# Reading an interface: a minibinder on a polyketide cyclase

## The two partners and the site

The target is a polyketide cyclase from Nocardia mangyaensis, possibly one domain of the full protein. The binder is a 94-residue minibinder built from three helices.

Target sequence: MERHSTIEAPIEFTFRFVADYTNVPNWMFGITAFHPCGEQDAGPGATFDTSFSSGVASAQFQLTAAEWRADELIVLESVSGPYVRAAFAFAAHDPDATRLHVTITYPVTGGVAGRLLKRVSDAIANTAIRHVETSLRREVLAAYALRGQ
Starting binder sequence: DEEEFEELSLYGLFAQQAVKYMLADFADSDDDDDDDLEEEFRNATDNVLDFLDDVYEFFEEQGAPDDYLDFVDNLKDRTEDLLDRFYRIKRRRR

The two are predicted to dock like this:
């Protein structure tokens, strides 16, 4: 599942916002805690303890930065449990705007479990990407308006 | 097996959260945009409830520990709560 959006802020600013782990709960789908589990908090191999919550139920898991290229790409991938991969690609649309390309990859499993997962996976992915596009644009633009203060 | 139980439970949680976000979108919408968001919410929520029912049956058939069954039941109840809230919002719009 993939989508594109445009954020009216320079690519370096937009990338730094996304790269700052302290911002993640403000824009990511369902994430309520996102903390480095080791010394590294950015760059390839940075690994994060992640909490996902729906209010009355929660799950804990780890995500790792499988790819990280400054001003270009961040890929987060599950360390354990169900495979999930989220890619955030950045391109300079012009000097004052960033094109963001969000890709979510989830497993194609066979059997009964795979058939069940397929019934909800598109709805989850579509909702997650829509939330990310809306929330990230709002948060980046708010931060960009206050830059230097 | 236990990996399948964990996978289906986690996706159940993701699905229930997606319904929450869709409800928020519907609740924030202007009355003029309601029909498209209403249909999207209903279709997605029906699919999630059907999924949770089928996961529950799968857990029963596989002899999953009660904690897994209780977790899925809770997700079903919380999703039905969201559907009830959706109905109340519709009723207030005249």
């Amino acid at each position: 599942m993939e989508r594109h959006s445009t954020i009216e802020a320079p690519i370096e600013f937009t990338f730094r916002f996304v790269a700052d782990y302290t911002n993640v709960p403000n824009w990511m789908f369902g994430i309520t805690a996102f903390h480095p589990c080791g010394e590294q908090d950015a760059g390839p191999g940075a690994t994060f303890d992640t909490s996902f919550s729906s209010g009355v139920a929660s799950a804990q898991f780890q995500l790792t930065a499988a790819e990280w290229r400054a001003d270009e790409l961040i890929v987060l991938e599950s360390v354990s449990g169900p495979y999930v991969r989220a890619a955030f690609a950045f391109a300079a649309h012009d000097p004052d705007a960033t094109r963001l390309h969000v890709t979510i990859t989830y497993p194609v499993t066979g059997g009964v479990a795979g058939r069940l997962l397929k019934r909800v996976s598109d709805a989850i992915a579509n909702t997650a990407i829509r939330h990310v596009e809306t929330s990230l644009r709002r948060e980046v633009l708010a931060a960009y308006a206050l830059r230097g203060q | 097996d236990e990996e399948e139980f964990e996978e289906l439970s986690l996706y159940g949680l993701f699905a229930q959260q997606a319904v929450k976000y869709m409800l928020a979108d519907f609740a924030d919408s202007d009355d003029d945009d309601d029909d498209d968001l209403e249909e999207e919410f209903r279709n997605a929520t029906d699919n999630v409830l059907d999924f949770l029912d089928d996961v529950y049956e799968f857990f029963e058939e596989q002899g999953a520990p009660d904690d897994y069954l209780d977790f899925v039941d809770n997700l079903k109840d919380r999703t039905e709560d969201l559907l009830d809230r959706f109905y109340r919002i519709k009723r207030r719009r005249r």

Every structure and every verdict on binding below comes from computation; nothing here has been measured.

In the starting model, binder helix 1 does most of the work. It lies along a largely nonpolar surface made of the target's helix from Val112 to His131, the strand residues Phe52 to Ala59, and loops carrying Phe29, Gly30 and Pro82. Binder helix 2 runs beside the target helix, where Arg119 and Arg130 add positive charge. Binder helix 3 touches only the edge, near Val56 and Ala57.

Each variant below is compared with the parent sequence, meaning the best design at that point. Try to answer each question before reading on.

## Helix 1 across the strands, loops and long helix

Is it true that L13Y would leave binding to the target unaffected? In the parent sequence, binder Leu13 sits against target Phe52, Ala57, Ser58 and Ala59.

Prediction: No, binding would drop, and by a large margin, so Leu13 stays. Tyr13 keeps only Phe52 and loses the three small residues. Nearby, Gln17 also loses Phe52 and Gln16 loses its hydrogen bond to Ser54. The likely reason is size: a bulky, partly polar ring suits this shallow patch less well than leucine.

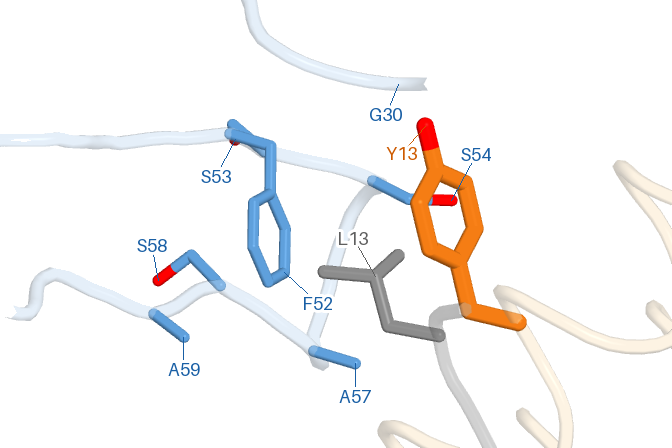
Close-up of L13Y, with the old side chain gray, the new one orange and target residues including Phe52, Ala57, Ser58 and Ala59 in blue. Dashes in these pictures mark polar contacts in a single prediction; the text counts only contacts that most of the models share.

What is the expected binding outcome of E6W? Binder Glu6, near the start of helix 1, has no lasting contact with the target.

Prediction: Probably unchanged binding, so the parent sequence stands. Trp6 does gain a contact, with target Pro82. Aromatic rings and proline often go well together, but one added touch at the rim seems to be worth little here.

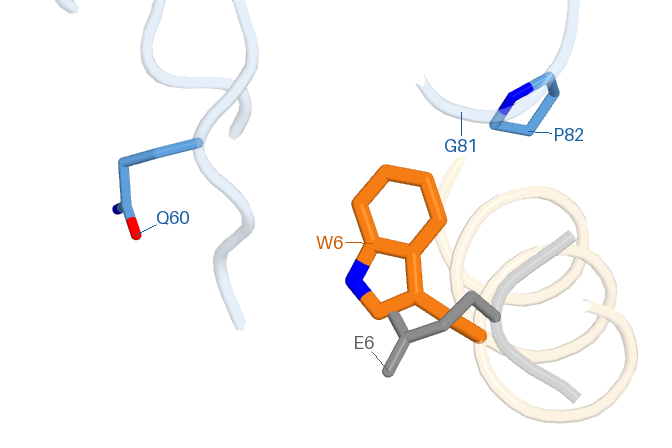
Close-up of E6W beside target Gln60, Gly81 and Pro82.

Would you be able to tell whether Y21R damages the interface between this binder and the target? Binder Tyr21, towards the end of helix 1, rests on target Phe29, Thr127 and His131 and hydrogen-bonds to the backbone of Gly30.

Prediction: Yes, binding likely suffers, and heavily. The edit is dropped. Arg21 cannot be placed reliably in the model, so its new contacts are unknown. A plausible inference is that a charged, flexible chain is a poor substitute for a side chain resting on Phe29.

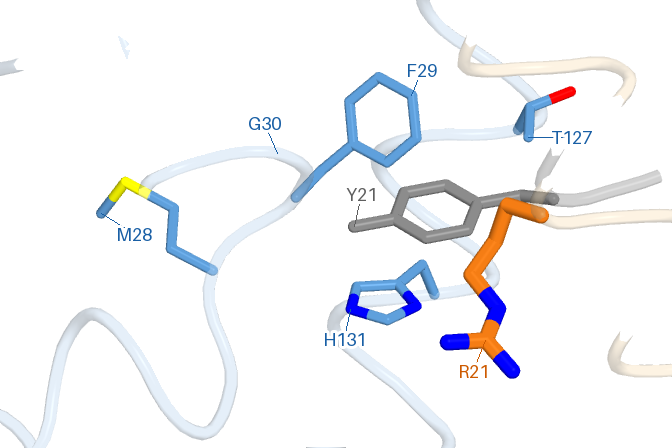
Close-up of Y21R, with target Met28, Phe29, Gly30, Thr127 and His131 drawn.

A supervisor wants this checked: is the D25K version a better binder than the parent sequence? Binder Asp25 lies further along helix 1, with only a marginal contact to target Arg130.

Prediction: No, it's a much poorer binder, and Asp25 is kept. Lys25 is just as marginal to Arg130, but Tyr21 loses its hydrogen bond to the Gly30 backbone. Charge offers a likely reason: the edit swaps a negative group near a positive arginine for a second positive one.

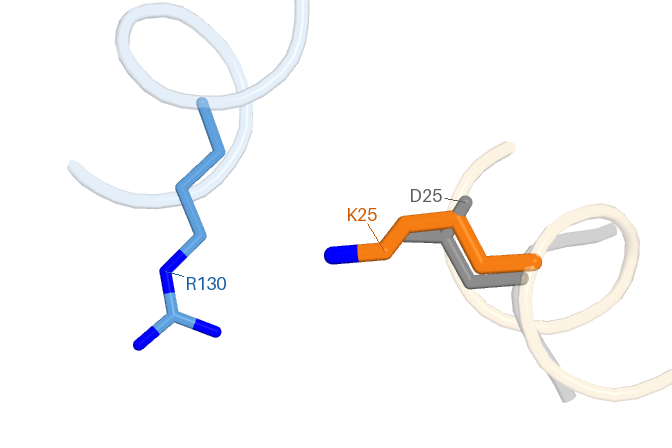
Close-up of D25K near target Arg130.

Is binding to the target enhanced by the A15G variant? Binder Ala15, midway along helix 1, touches target Ile124.

Prediction: No, diminished, though not drastically. Alanine remains. Gly15 has almost no contact with Ile124, while Leu13 picks up Ser54. Losing the methyl group removes a little nonpolar contact, and glycine also tends to loosen helices; either could contribute.

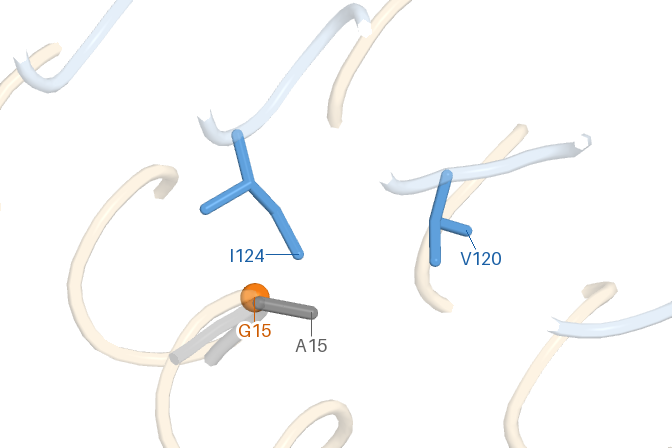
Close-up of A15G, showing target Val120 and Ile124.

Is it true that F14V would leave binding to the target unaffected? Binder Phe14 lies against target Phe52 and Ile124.

Prediction: No, binding would drop a long way, so Phe14 is retained. Val14 still reaches both Phe52 and Ile124, yet Glu4 loses Ala113 and Glu7 loses Pro82 and Leu117. The inference is that valine names the same partners but is too small to cover them as phenylalanine does.

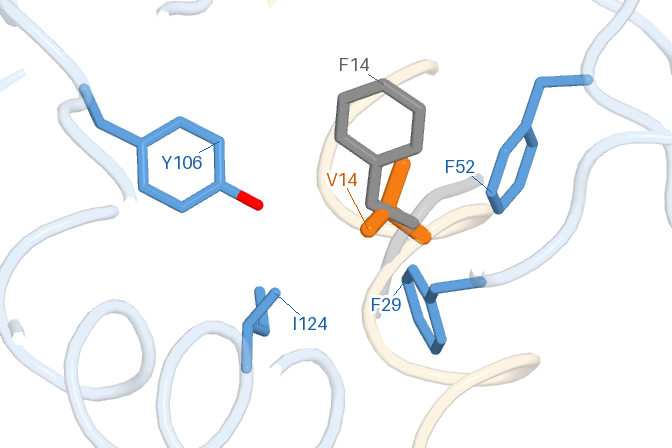
Close-up of F14V with target Phe29, Phe52, Tyr106 and Ile124.

## The Ser54 edge

What is the expected binding outcome of Q16L? Binder Gln16 makes a hydrogen bond to target Ser54.

Prediction: Probably improved binding. The edit is carried forward, and Leu16 becomes part of the parent sequence. Leu16 now lies against Ser54, and neighbouring Gln17 supplies a hydrogen bond to that serine. Tyr11 also gains one to the backbone of Tyr83, while Lys20 loses its bond to the Ser54 backbone and Arg78 loses Val56. A likely reading is that a nonpolar side chain buries more cheaply here, with the serine still satisfied by a neighbour.

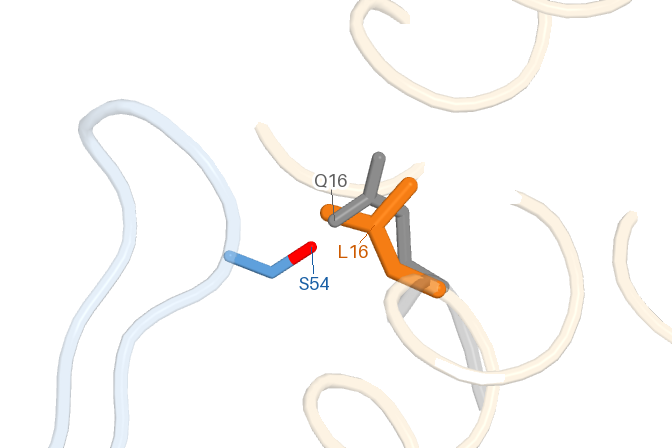
Close-up of Q16L at target Ser54.

## Helix 2 beside Arg119

Would you be able to tell whether D54F damages the interface between this binder and the target? Binder Asp54, on helix 2, touches target Leu116 and forms a salt bridge with Arg119.

Prediction: No, binding likely holds, with no gain to justify a change of parent. Phe54 gives up both partners and moves onto Ala113. Contacts also shuffle on helix 1: Glu4 and Leu8 lose Ala113, while Tyr11 gains Pro82 and Ala18 gains Ile124. It may be that new nonpolar contact roughly offsets the lost charge pair.

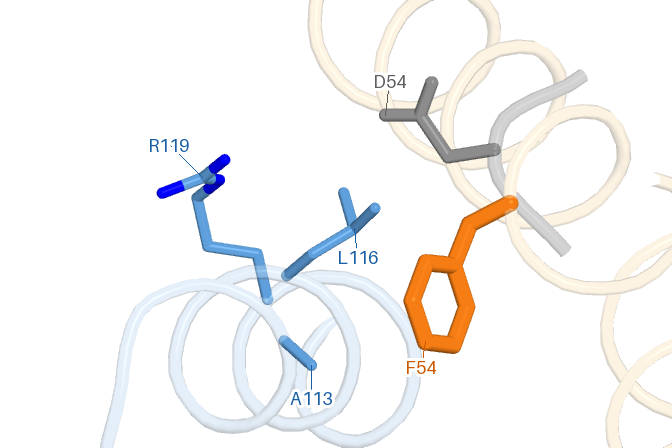
Close-up of D54F with target Ala113, Leu116 and Arg119.

## Back along helix 1

Suppose the same supervisor asks about L8M: is it a better binder than the parent sequence? Binder Leu8, in the first half of helix 1, nestles against target Ala113, Leu116 and Leu117.

Prediction: No, it's a poorer binder, and Leu8 stays. Met8 keeps Ala113 and Leu116 but loses Leu117. Elsewhere Tyr11 loses its hydrogen bond to the Tyr83 backbone and Leu13 loses Ala59. Both side chains are nonpolar and similar in size, so the difference may lie in methionine's greater flexibility.

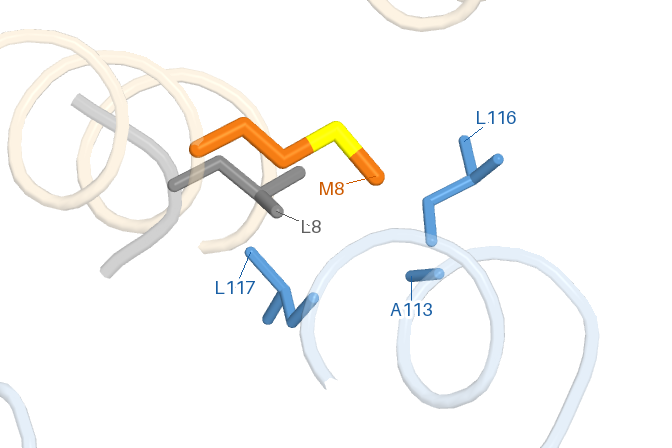
Close-up of L8M against target Ala113, Leu116 and Leu117.

Is binding to the target enhanced by the L16K variant? Leu16, now in the parent sequence, rests on target Ser54.

Prediction: No, strongly diminished, and leucine is kept. Lys16 has only a faint contact with Ser54. Glu7 loses Pro82, and Tyr11 loses its hydrogen bond to the Tyr83 backbone. Because leucine is favored over glutamine here too, the inference is that this spot rewards nonpolar character and penalizes a charge that finds no partner.

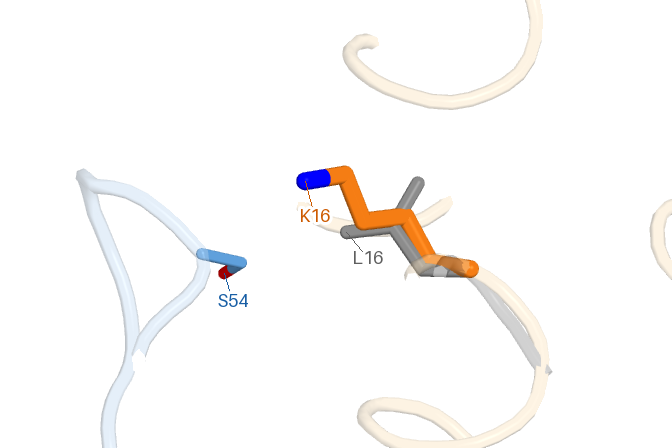
Close-up of L16K at target Ser54.

Is it true that A15E would leave binding to the target unaffected? Ala15 still touches target Ile124 in this parent.

Prediction: No, binding would drop sharply, so the edit is rejected. Glu15 only grazes Val120 and Ile124. Phe14, Ala18 and Met22 pick up new contacts along the target helix, but Tyr11 loses its bond to the Tyr83 backbone and Glu40 loses its salt bridge with Arg130. A larger, negatively charged side chain is probably ill suited to a spot facing valine and isoleucine.

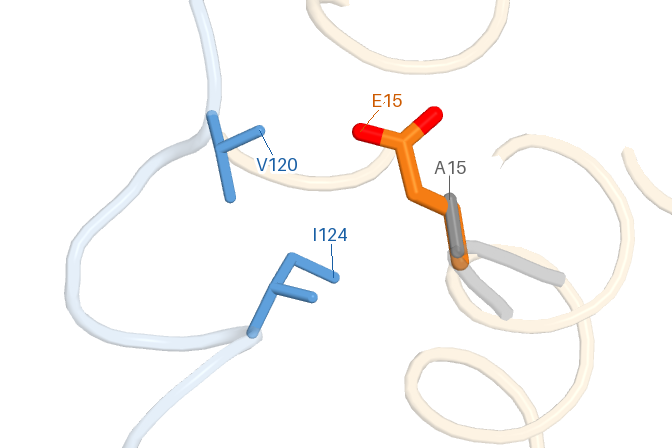
Close-up of A15E with target Val120 and Ile124.

## The nonpolar contact of helix 2

What is the expected binding outcome of F51L? Binder Phe51, on helix 2, leans on target Leu116 and Val120.

Prediction: Probably much diminished binding, and Phe51 remains. Leu51 keeps both partners, but Phe14 on helix 1 loses Ile124. As leucine is also nonpolar, the likely shortfall is the broad surface of the aromatic ring.

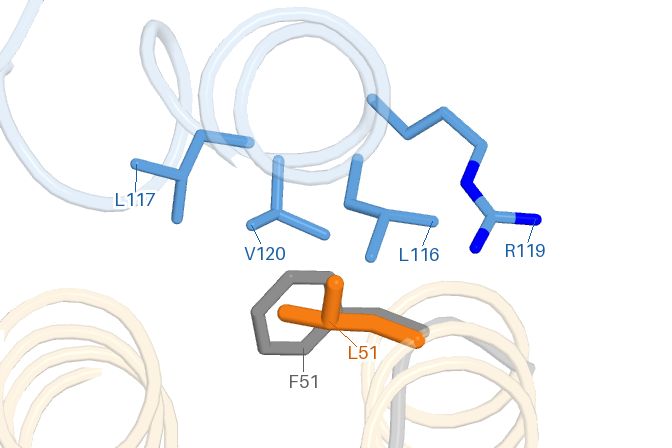
Close-up of F51L with target Leu116, Leu117, Arg119 and Val120.

## The Ile124 face and both ends of helix 1

Would you be able to tell whether A15G damages the interface when Leu16 is already present? This repeats an earlier edit in a new parent sequence; Ala15 again touches target Ile124.

Prediction: No, binding likely holds, and alanine is kept because nothing is gained. Gly15 again has little contact with Ile124. This time Lys20 gains a hydrogen bond to the Ser54 backbone and Asp50 a salt bridge with Arg119, while Tyr11 loses its bond to the Tyr83 backbone and Leu13 loses Ala59. The gains may compensate for the losses, but the contacts do not settle why the two backgrounds differ.

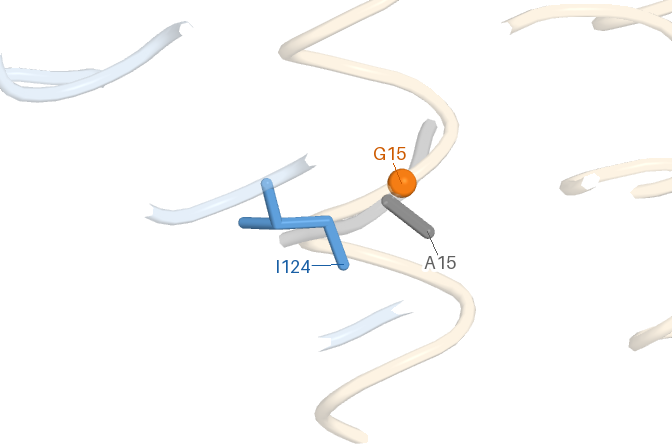
Close-up of A15G near target Ile124, in the parent carrying Leu16.

Once more for the supervisor: is the E7Y version a better binder than the parent sequence? Binder Glu7, near the start of helix 1, touches target Pro82, Pro107 and Leu117.

Prediction: No, they're on par, and Glu7 stays. Tyr7 meets the same three residues, and Tyr11 adds Val84. With the partners unchanged, the ring and the acid appear interchangeable at this spot.

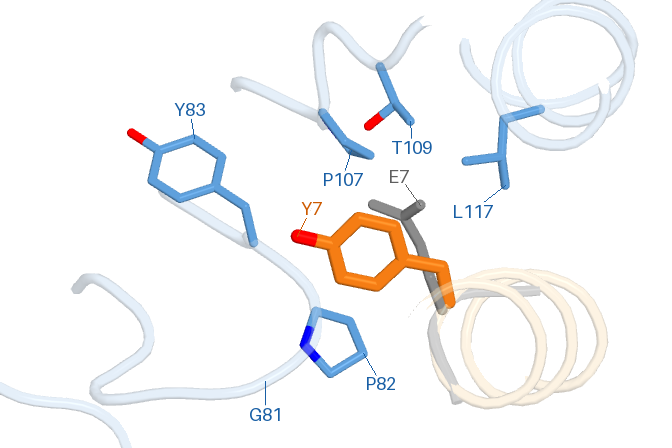
Close-up of E7Y with target Gly81, Pro82, Tyr83, Pro107, Thr109 and Leu117.

Is binding to the target enhanced by the A18V variant? Binder Ala18, in the second half of helix 1, contacts target Phe29 and Thr127.

Prediction: No, essentially unaltered, so alanine stays. Val18 swaps Phe29 for Ile124 and keeps Thr127. Tyr11 gains Val120 and Ile124 but loses its hydrogen bond to the Tyr83 backbone, and Ala15 loses Ile124. The slightly larger nonpolar side chain seems to trade contacts rather than add to them.

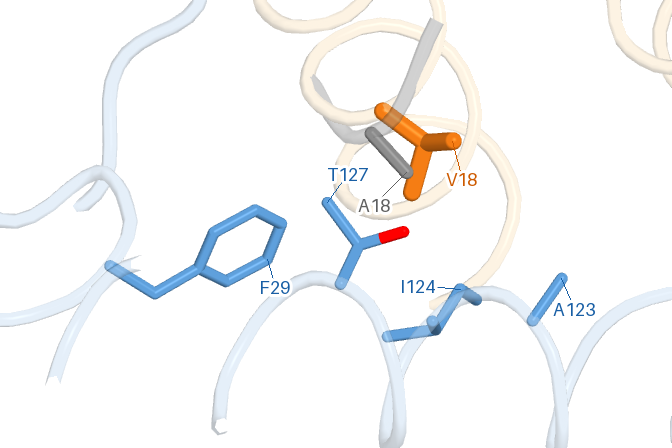
Close-up of A18V with target Phe29, Ala123, Ile124 and Thr127.

Is it true that Y21V would leave binding to the target unaffected? In this parent, Tyr21 touches target Phe29, Thr127 and His131, with a hydrogen bond to His131.

Prediction: No, binding would rise. The edit is carried forward, so the parent sequence now holds both Leu16 and Val21. Val21 keeps Phe29 and Thr127 but gives up His131 altogether. The contacts alone do not explain a gain; they suggest only that the nonpolar part of this contact matters more than the polar link to His131.

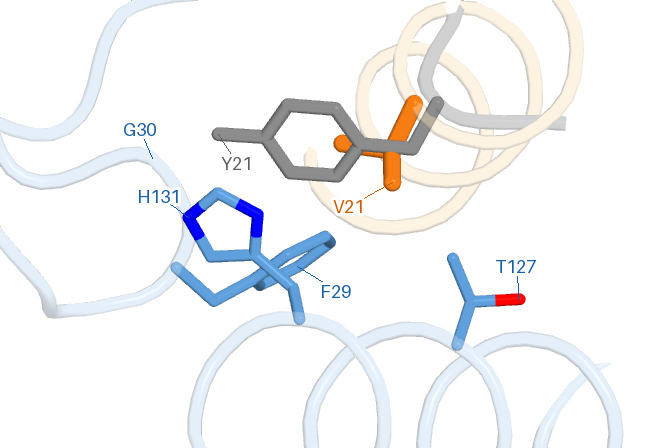
Close-up of Y21V with target Phe29, Gly30, Thr127 and His131.

## Helix 3 at the edge

What is the expected binding outcome of L75S? Binder Leu75, on helix 3, has only a slight contact with target Ala57.

Prediction: Probably diminished binding, so Leu75 is kept. Ser75 has no lasting contact with the target. At the far end of the site, Glu6 loses Pro82, and Glu7 loses Pro107 and its hydrogen bond to Thr109, while Ala18 and Lys20 gain contacts. So small a direct loss hardly explains the result; the polar serine may disturb packing inside the binder, which these contacts cannot show.

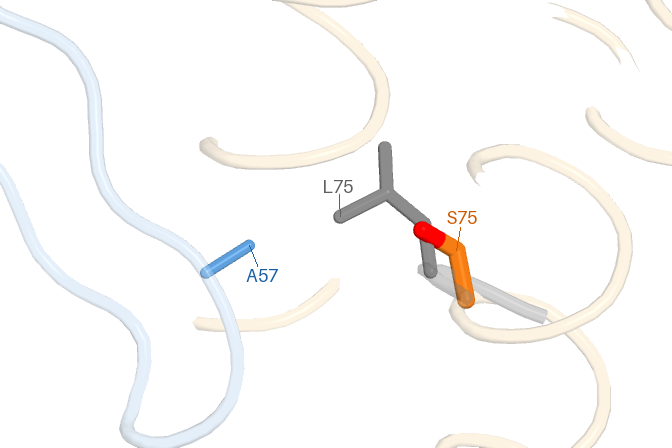
Close-up of L75S near target Ala57.

## The overall best design

The overall best is the starting design with Q16L + Y21V. It is predicted to bind far better than the start.

Final binder sequence: DEEEFEELSLYGLFALQAVKVMLADFADSDDDDDDDLEEEFRNATDNVLDFLDDVYEFFEEQGAPDDYLDFVDNLKDRTEDLLDRFYRIKRRRR

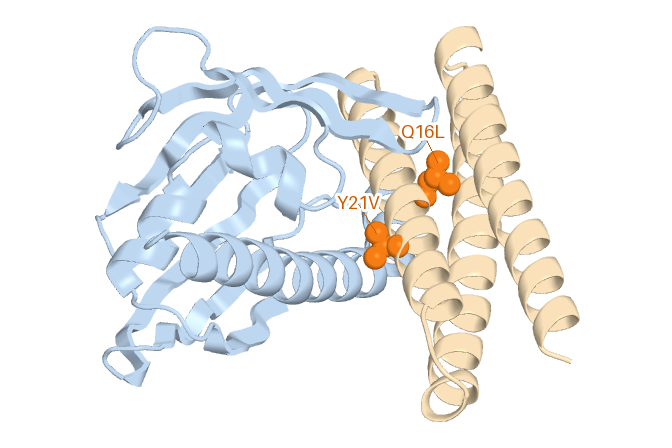
The whole final complex, with the target pale blue, the binder pale orange and the side chains that differ from the start as orange spheres.

## What this target wants from a binder

The predictions favor a nonpolar helix 1 laid across the strands and the long target helix. Leucine is preferred at position 8, against Ala113, Leu116 and Leu117, and at position 13, over Phe52 and the small residues Ala57 to Ala59. Position 14 calls for a phenylalanine, to cover Phe52 and Ile124.

Position 16, beside Ser54, favors leucine over glutamine, and lysine fares worst. Position 21 favors valine over tyrosine, touching Phe29 and Thr127, and arginine is strongly disfavored. Position 15 needs something small: glutamate is costly, while glycine is either mildly harmful or neutral, depending on the background. Position 18 accepts alanine or valine.

On helix 2, position 51 wants phenylalanine against Leu116 and Val120. Position 54 is more forgiving, since an acid paired with Arg119 and an aromatic ring come out level. Positions 6 and 7, at the rim, also tolerate an aromatic ring in place of glutamate without benefit.

What to avoid is charge where the target is nonpolar, as at positions 15, 16 and 21, and positive charge near Arg130, as at position 25. Keeping the same partners is not enough either: smaller side chains at 14 and 51 still reach theirs, yet are predicted to bind much less well. Finally, position 75 favors leucine over serine despite scarcely meeting the target, a reminder that a contact list does not capture everything that matters.